# Designing a minibinder against a bacteriophage CI repressor

The target is a bacteriophage CI repressor from Campylobacterales, possibly a single domain of it.

Target sequence: MLNMQSVVRRIKDVLIDEYKINVLDKNVAHELGLTATALSSQKSRDLIPYDALAMFCIRRKVSVNWLFFGVGNMEMDYAKKNL

Starting binder sequence: NEEEEEEEEEEEFVEEQLFEALAELNRAIAEIRKNGSEDNKERIKELKALIKVAKVLVDEAGFDDEKKEAYLEALDEIFEELEALQ

Co-folded model of the target and the binder:
Amino acid sequence: MLNMQSVVRRIKDVLIDEYKINVLDKNVAHELGLTATALSSQKSRDLIPYDALAMFCIRRKVSVNWLFFGVGNMEMDYAKKNL
Amino acid sequence: NEEEEEEEEEEEFVEEQLFEALAELNRAIAEIRKNGSEDNKERIKELKALIKVAKVLVDEAGFDDEKKEAYLEALDEIFEELEALQ
């Protein structure tokens, strides 16, 4: 199911290698170009920031299908374009 | 790095994202049509969200105007198809 809480959780999985202990919501907000307050509001209202998520997928080479639906692989593998 | 290779890789990556999104949209629509007795409202809403992100990717990819228009037209056609299935 697509909802903003699940999307934030998957973003944390993408970022975990950059943080030694844990990824905080404020770290996700910074990555998306949002304030912590704005991210909290979007999670509670289940509002999907489409522009920010698209840019995140481009920067981090993350599959939109995986980010939205949890299907397939997290990373878009460059080699997969061959078949 | 000294070259334009990063821009080419980014455009190529976005195009792969678009191909995967289009494949998922077409697969899901075919599935919805096979399961005509099921309530598909939530799934259609999710697929519309995928189209919205795909349109942002098209805007950000640096495609020439002709390619950009072709992608946007394909996405609009799929969106209309989803509207008809509701």

Every structure and outcome here is computed, and none comes from a binding measurement.

## Mutant 1

Q: Would ordering E to L at position 46 give me a better binder than the starting design?

A: No, it is predicted to be worse, so the starting design remains the running best. In binder helix 2, E46 hydrogen-bonds to the backbone of target L2 and rests against target L2 and F69. Leucine keeps the nonpolar contacts and adds target I48, but its side chain cannot hydrogen-bond. That loss probably outweighs the gains, which include a new bond from binder K45 to the backbone of target D46.

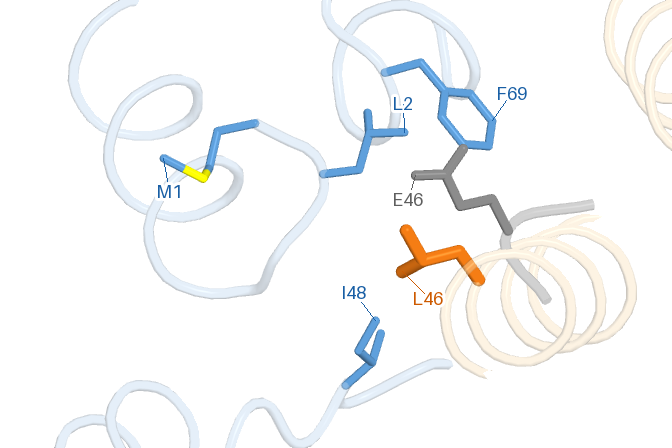
E to L at position 46 near target M1, L2, I48 and F69, with the old side chain gray, the new one orange and target residues blue. The close-ups each come from a single predicted structure, whose polar contacts are dashed; the discussion ignores those that don't recur across predictions.

## Mutant 2

Q: Does R to S at position 43 strengthen or weaken the complex with the target?

A: It does neither in the prediction, and R43 stays. This helix 2 arginine only grazes target F69, and serine makes no lasting contact, so there seems to be little to lose. Binder E16 also slips off target M76 at no evident cost.

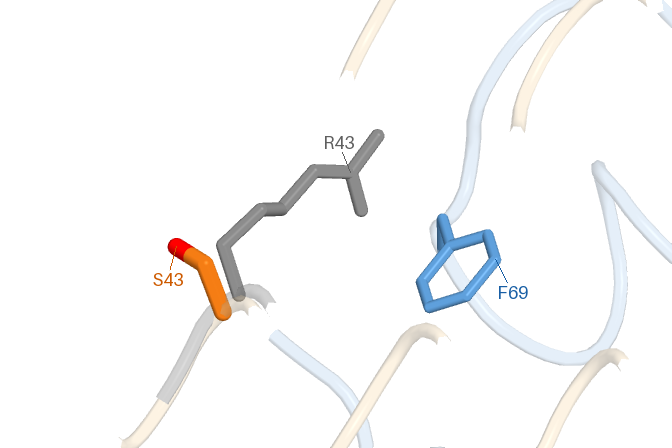
R to S at position 43, with target F69.

## Mutant 3

Q: How is the thermodynamic favourability of binding affected by F to Y at position 13?

A: It is predicted to be essentially unaffected, and the running best stands. In helix 1, F13 lies against target I58, K61 and M76. Tyrosine keeps K61 and M76 but loses I58, and its hydroxyl finds no hydrogen-bond partner on the target. The site appears to accept either ring.

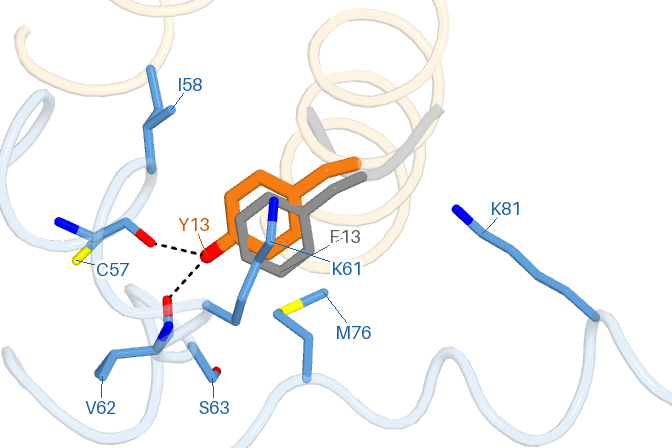
F to Y at position 13, with target residues including I58, K61 and M76.

## Mutant 4

Q: Would ordering L to V at position 50 give me a better binder than I have now?

A: No, the prediction is a worse binder, so L50 stays. This helix 2 leucine leans on target F69, while valine touches both F68 and F69. The contacts alone do not explain the decline. Valine is shorter and less favourable in a helix, and either property could matter.

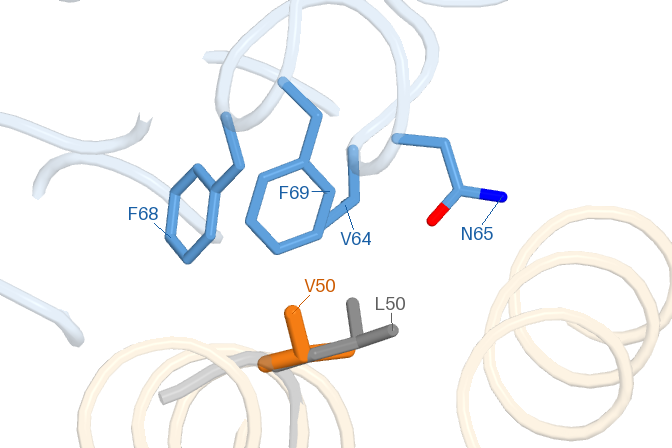
L to V at position 50, with target V64, N65, F68 and F69.

## Mutant 5

Q: Does Q to Y at position 17 strengthen or weaken the complex?

A: Neither, as modelled, and tyrosine is not adopted. From helix 1, Q17 hydrogen-bonds to the backbone of target V62 and V64 and touches S63 and M76. Tyrosine bonds to the backbone of target C57 and V62 instead, and lies against C57, I58, V64 and M76. Its hydroxyl plausibly stands in for the amide, preserving a polar link to the target's main chain.

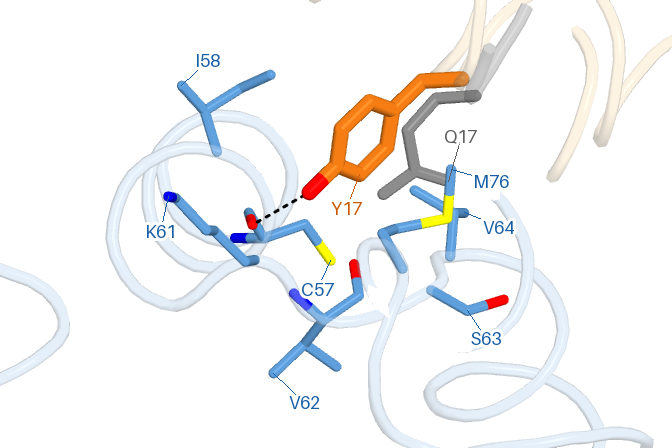
Q to Y at position 17, with target residues including C57, I58, V62, V64 and M76.

## Mutant 6

Q: What does Q to N at position 17 do to the thermodynamic favourability of binding?

A: The computed favourability goes up, and this mutant becomes the running best. Asparagine keeps the hydrogen bonds to the backbone of target V62 and V64, along with the S63 and M76 contacts. It also nestles against target V64, while binder L50 gains target F68. Being shorter by a methylene group, it may allow a snugger fit and give up less flexibility on binding.

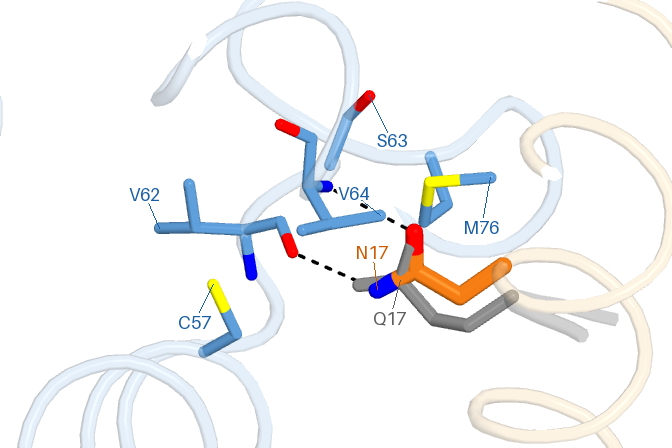
Q to N at position 17, with target C57, V62, S63, V64 and M76.

## Mutant 7

Q: Would ordering E to R at position 42 together with E to D at position 46 give me a better binder?

A: Yes, a better binder is predicted, and both substitutions join the running best. In helix 2, E42 has no stable contact with the target. Arginine reaches target M1, hydrogen-bonds to the backbone of L2 and forms a salt bridge with the target's D46. The binder's own D46 keeps the glutamate's bond to the L2 backbone and its contacts with L2 and F69. Placing a positive charge near a target carboxylate makes chemical sense, but neither substitution is tested alone, so the credit belongs to the pair.

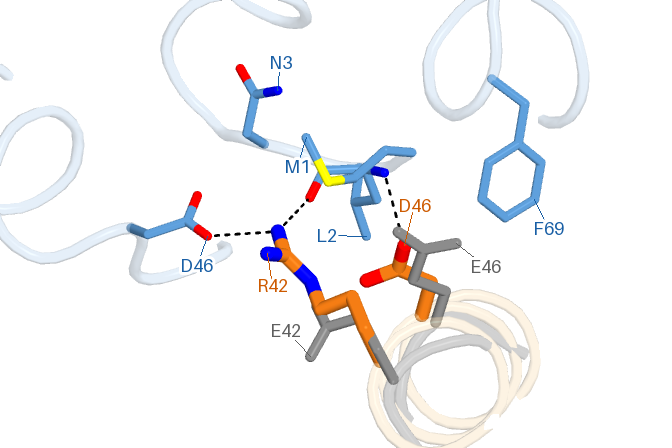
E to R at position 42 and E to D at position 46, with target M1, L2, N3, D46 and F69.

## Mutant 8

Q: Does N to D at position 17 strengthen or weaken the complex?

A: It greatly weakens the predicted complex, so N17 stays. The bonds to the backbone of target V62 and V64 vanish, aspartate holds no lasting contact, and the binder adopts a different pose. Although similar in shape to asparagine, aspartate lacks a side-chain hydrogen-bond donor and carries a charge that is costly to bury. Both features probably count against it here.

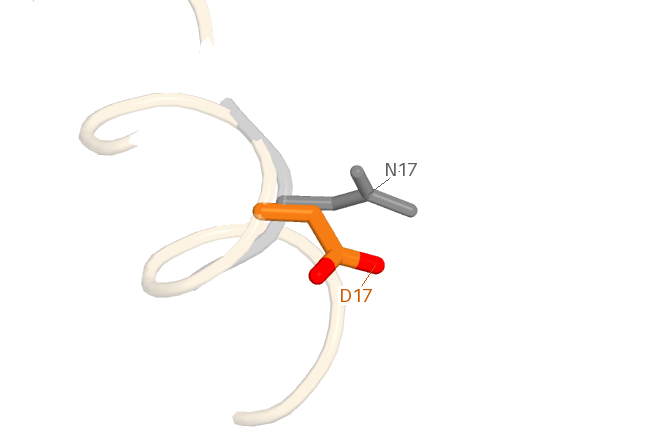
N to D at position 17, with the old binder laid onto the new pose and no target residue close enough to draw.

## Mutant 9

Q: How does the favourability of binding respond to F to L at position 13?

A: It is predicted to go up, and L13 is carried forward. In the running best, F13 touches target C57, K61, V62, M76 and Y78, of which leucine keeps K61, M76 and Y78. Binder E10, N17 and E20 also lose contact with target I58, V64 and M76, respectively. These losses do not explain the gain. A smaller, more flexible side chain may settle here more easily than either aromatic ring.

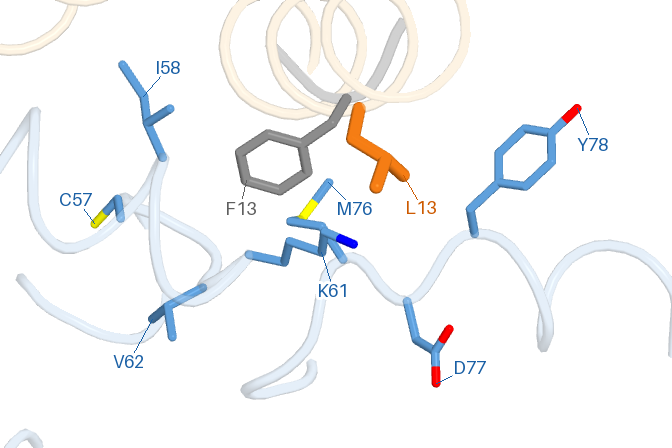
F to L at position 13, with target residues including C57, K61, V62, M76 and Y78.

## Mutant 10

Q: Would ordering A to S at position 49 improve on the binder I have now?

A: No, an equivalent binder is expected, and A49 stays. This helix 2 alanine sits against target Y50. Serine keeps that contact and adds a hydrogen bond to it. The new bond may merely replace bonds to water, leaving no net benefit.

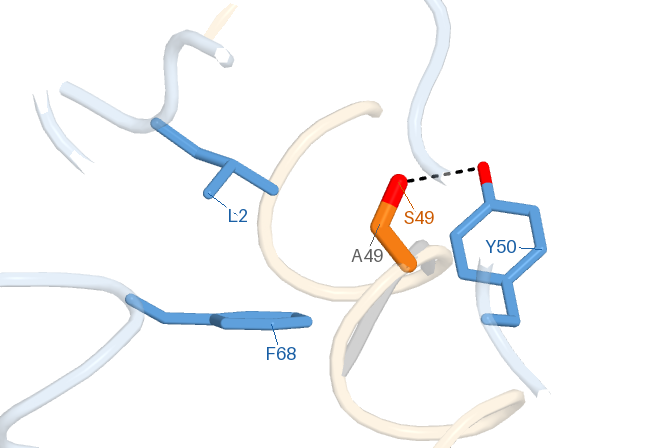
A to S at position 49, with target L2, Y50 and F68.

## Mutant 11

Q: Do E to Y at position 24 and V to A at position 56 together strengthen or weaken the complex?

A: They strengthen the modelled complex, and both enter the running best. In helix 1, E24 touches only target N65, whereas tyrosine also covers F69 and V71, nonpolar partners well suited to a ring. In helix 2, V56 rests on target D51 and A54, while alanine just brushes these and Y50.

Binder N17 and L57 gain target V64 and binder E10 regains I58, though binder V53 loses target Y50 and binder E60 loses I58. Adding bulk in one place and trimming it in another may seat the helices better, but the separate contributions are unknown.

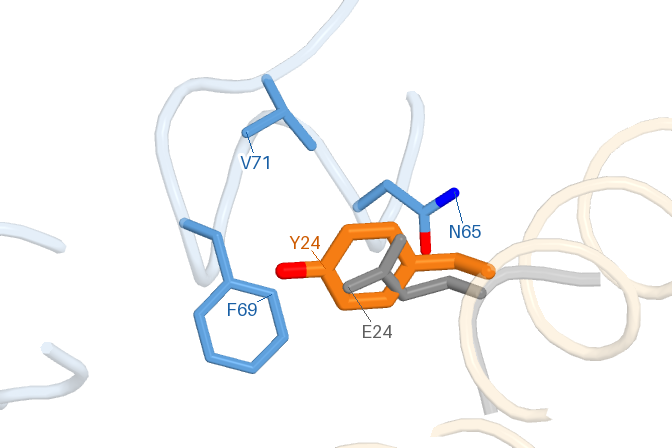
E to Y at position 24, with target N65, F69 and V71.

## Mutant 12

Q: How is the thermodynamic favourability of binding affected by N to F at position 17?

A: It falls steeply in the prediction, and N17 is retained. Phenylalanine presses against target A54, C57, I58 and V64 but cannot make the backbone hydrogen bonds. The pose shifts, and binder E10 and V14 lose target I58. A new salt bridge from binder E9 to target K61 and a hydrogen bond from binder E20 to target S63 do not compensate. Since tyrosine is tolerated in an earlier design, the missing donor is a likelier cause than ring size alone.

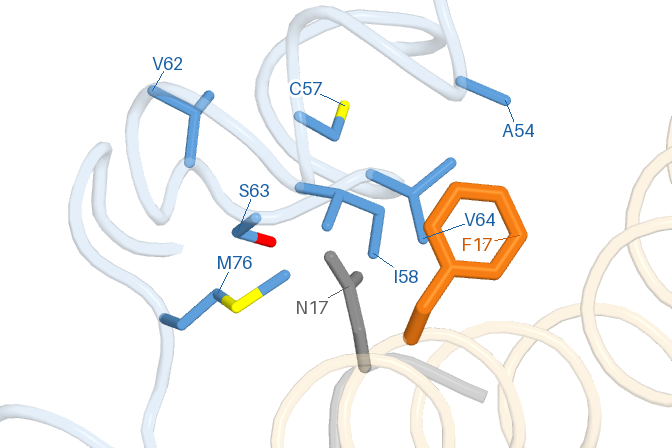
N to F at position 17, with target residues including A54, C57, I58, V62 and V64.

## Mutant 13

Q: Would ordering A to K at position 49 give me a better binder?

A: No, it is predicted to be equivalent, so A49 remains. Lysine keeps the contact with target Y50 and extends to target L2 without forming a salt bridge. With alanine, serine and lysine all faring alike, this position appears permissive.

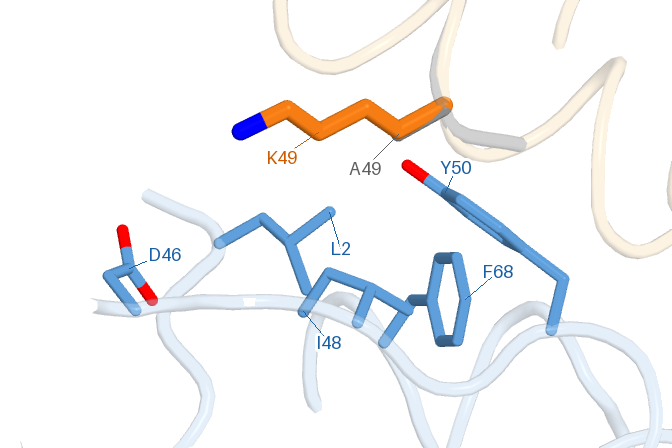
A to K at position 49, with target L2, D46, I48, Y50 and F68.

## Mutant 14

Q: Does E to I at position 16 strengthen or weaken the complex?

A: The prediction shows neither, and E16 stays. In helix 1, the glutamate touches target M76. Isoleucine keeps this contact and adds K80 and L83, near the end of the target chain. That stretch may be too mobile or exposed to reward extra nonpolar contact.

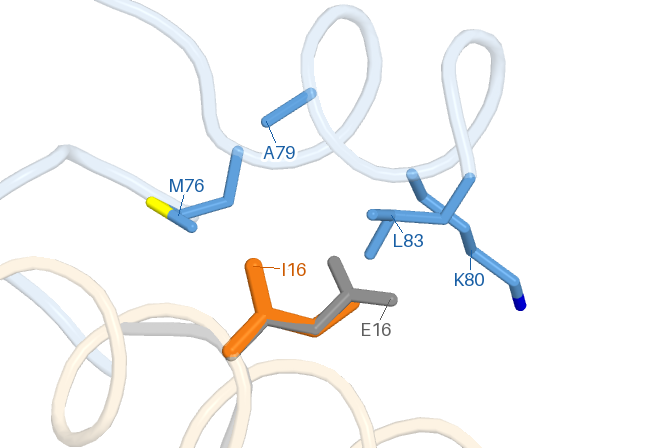
E to I at position 16, with target M76, A79, K80 and L83.

## Mutant 15

Q: How is the favourability of binding affected by N to W at position 17 combined with V to M at position 53?

A: The predicted favourability drops sharply, and neither substitution is kept. In the running best, N17 bonds to the backbone of target V62 and V64, while V53 in helix 2 sits against target A54, V64 and F68. The mutant cannot be placed on the target reliably, so its contacts are uncertain. Tryptophan has a donor but may be too bulky to position it, and methionine may crowd the valine's site. Either or both could be responsible.

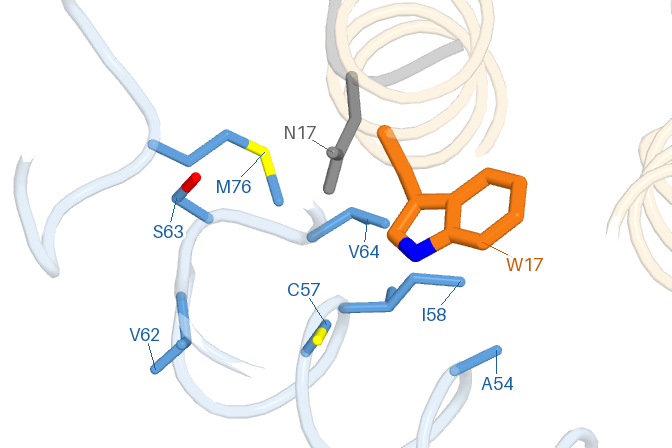
N to W at position 17, with target residues including C57, V62, S63, V64 and M76.

## Mutant 16

Q: Would ordering E to Y at position 16 give me a better binder than I have now?

A: No, the computed result is an equivalent binder, and E16 stays. Tyrosine keeps the contact with target M76 and adds K81. As with isoleucine, reaching toward the end of the target chain seems to bring little.

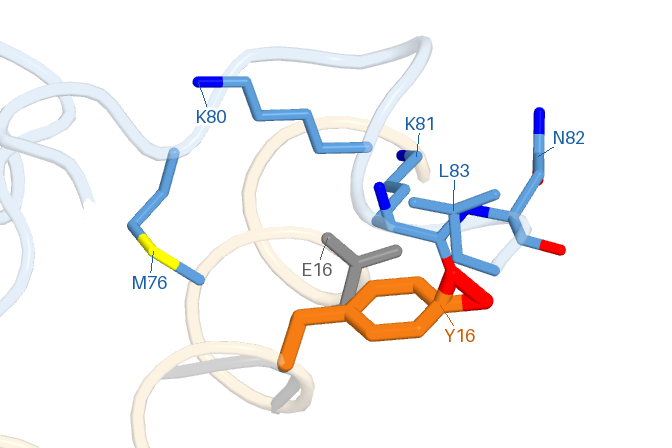
E to Y at position 16, with target M76, K80, K81, N82 and L83.

## The overall best design

Mutant 11 is the overall best. It is predicted to bind far better than the starting design, with a confidently modelled interface. It carries F to L at position 13, Q to N at 17, E to Y at 24, E to R at 42, E to D at 46 and V to A at 56.

Final binder sequence: NEEEEEEEEEEELVEENLFEALAYLNRAIAEIRKNGSEDNKRRIKDLKALIKVAKALVDEAGFDDEKKEAYLEALDEIFEELEALQ

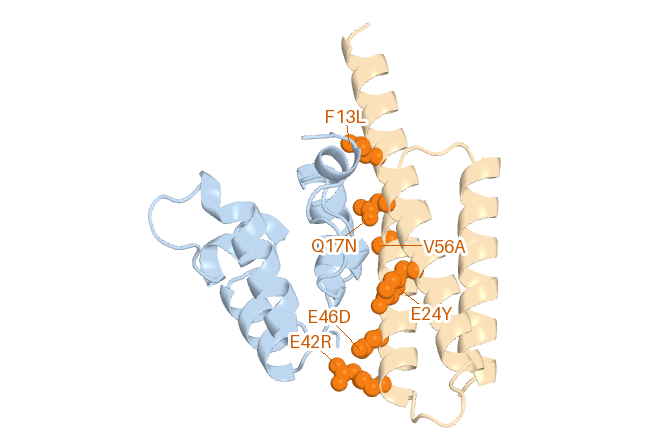
The whole final complex, with the target pale blue, the binder pale orange and side chains that differ from the start as orange spheres.

## What this target wants from a binder

Above all, the predictions favour a neutral hydrogen-bond donor at binder position 17, facing the target backbone around V62 and V64. Asparagine does best, while glutamine and tyrosine are workable. Near the start of the target chain, they favour the pairing of binder R42 and D46, both bonded to the backbone of target L2.

Between these polar anchors, binder V14, L50, V53 and L57 cover a nonpolar patch formed by target A54, I58, V64, F68 and F69. Leucine is preferred to valine at binder position 50 and to an aromatic ring at 13. Binder Y24, lying over target F69 and V71, is favoured in combination with the small A56. The substitutions tried at binder positions 16, 43 and 49 make little predicted difference.

The predictions argue against aspartate or phenylalanine at binder position 17, tryptophan there combined with methionine at 53, and leucine at 46. Extra nonpolar contact does not appear to make up for losing the hydrogen bonds to the target's backbone at positions 17 and 46 of the binder.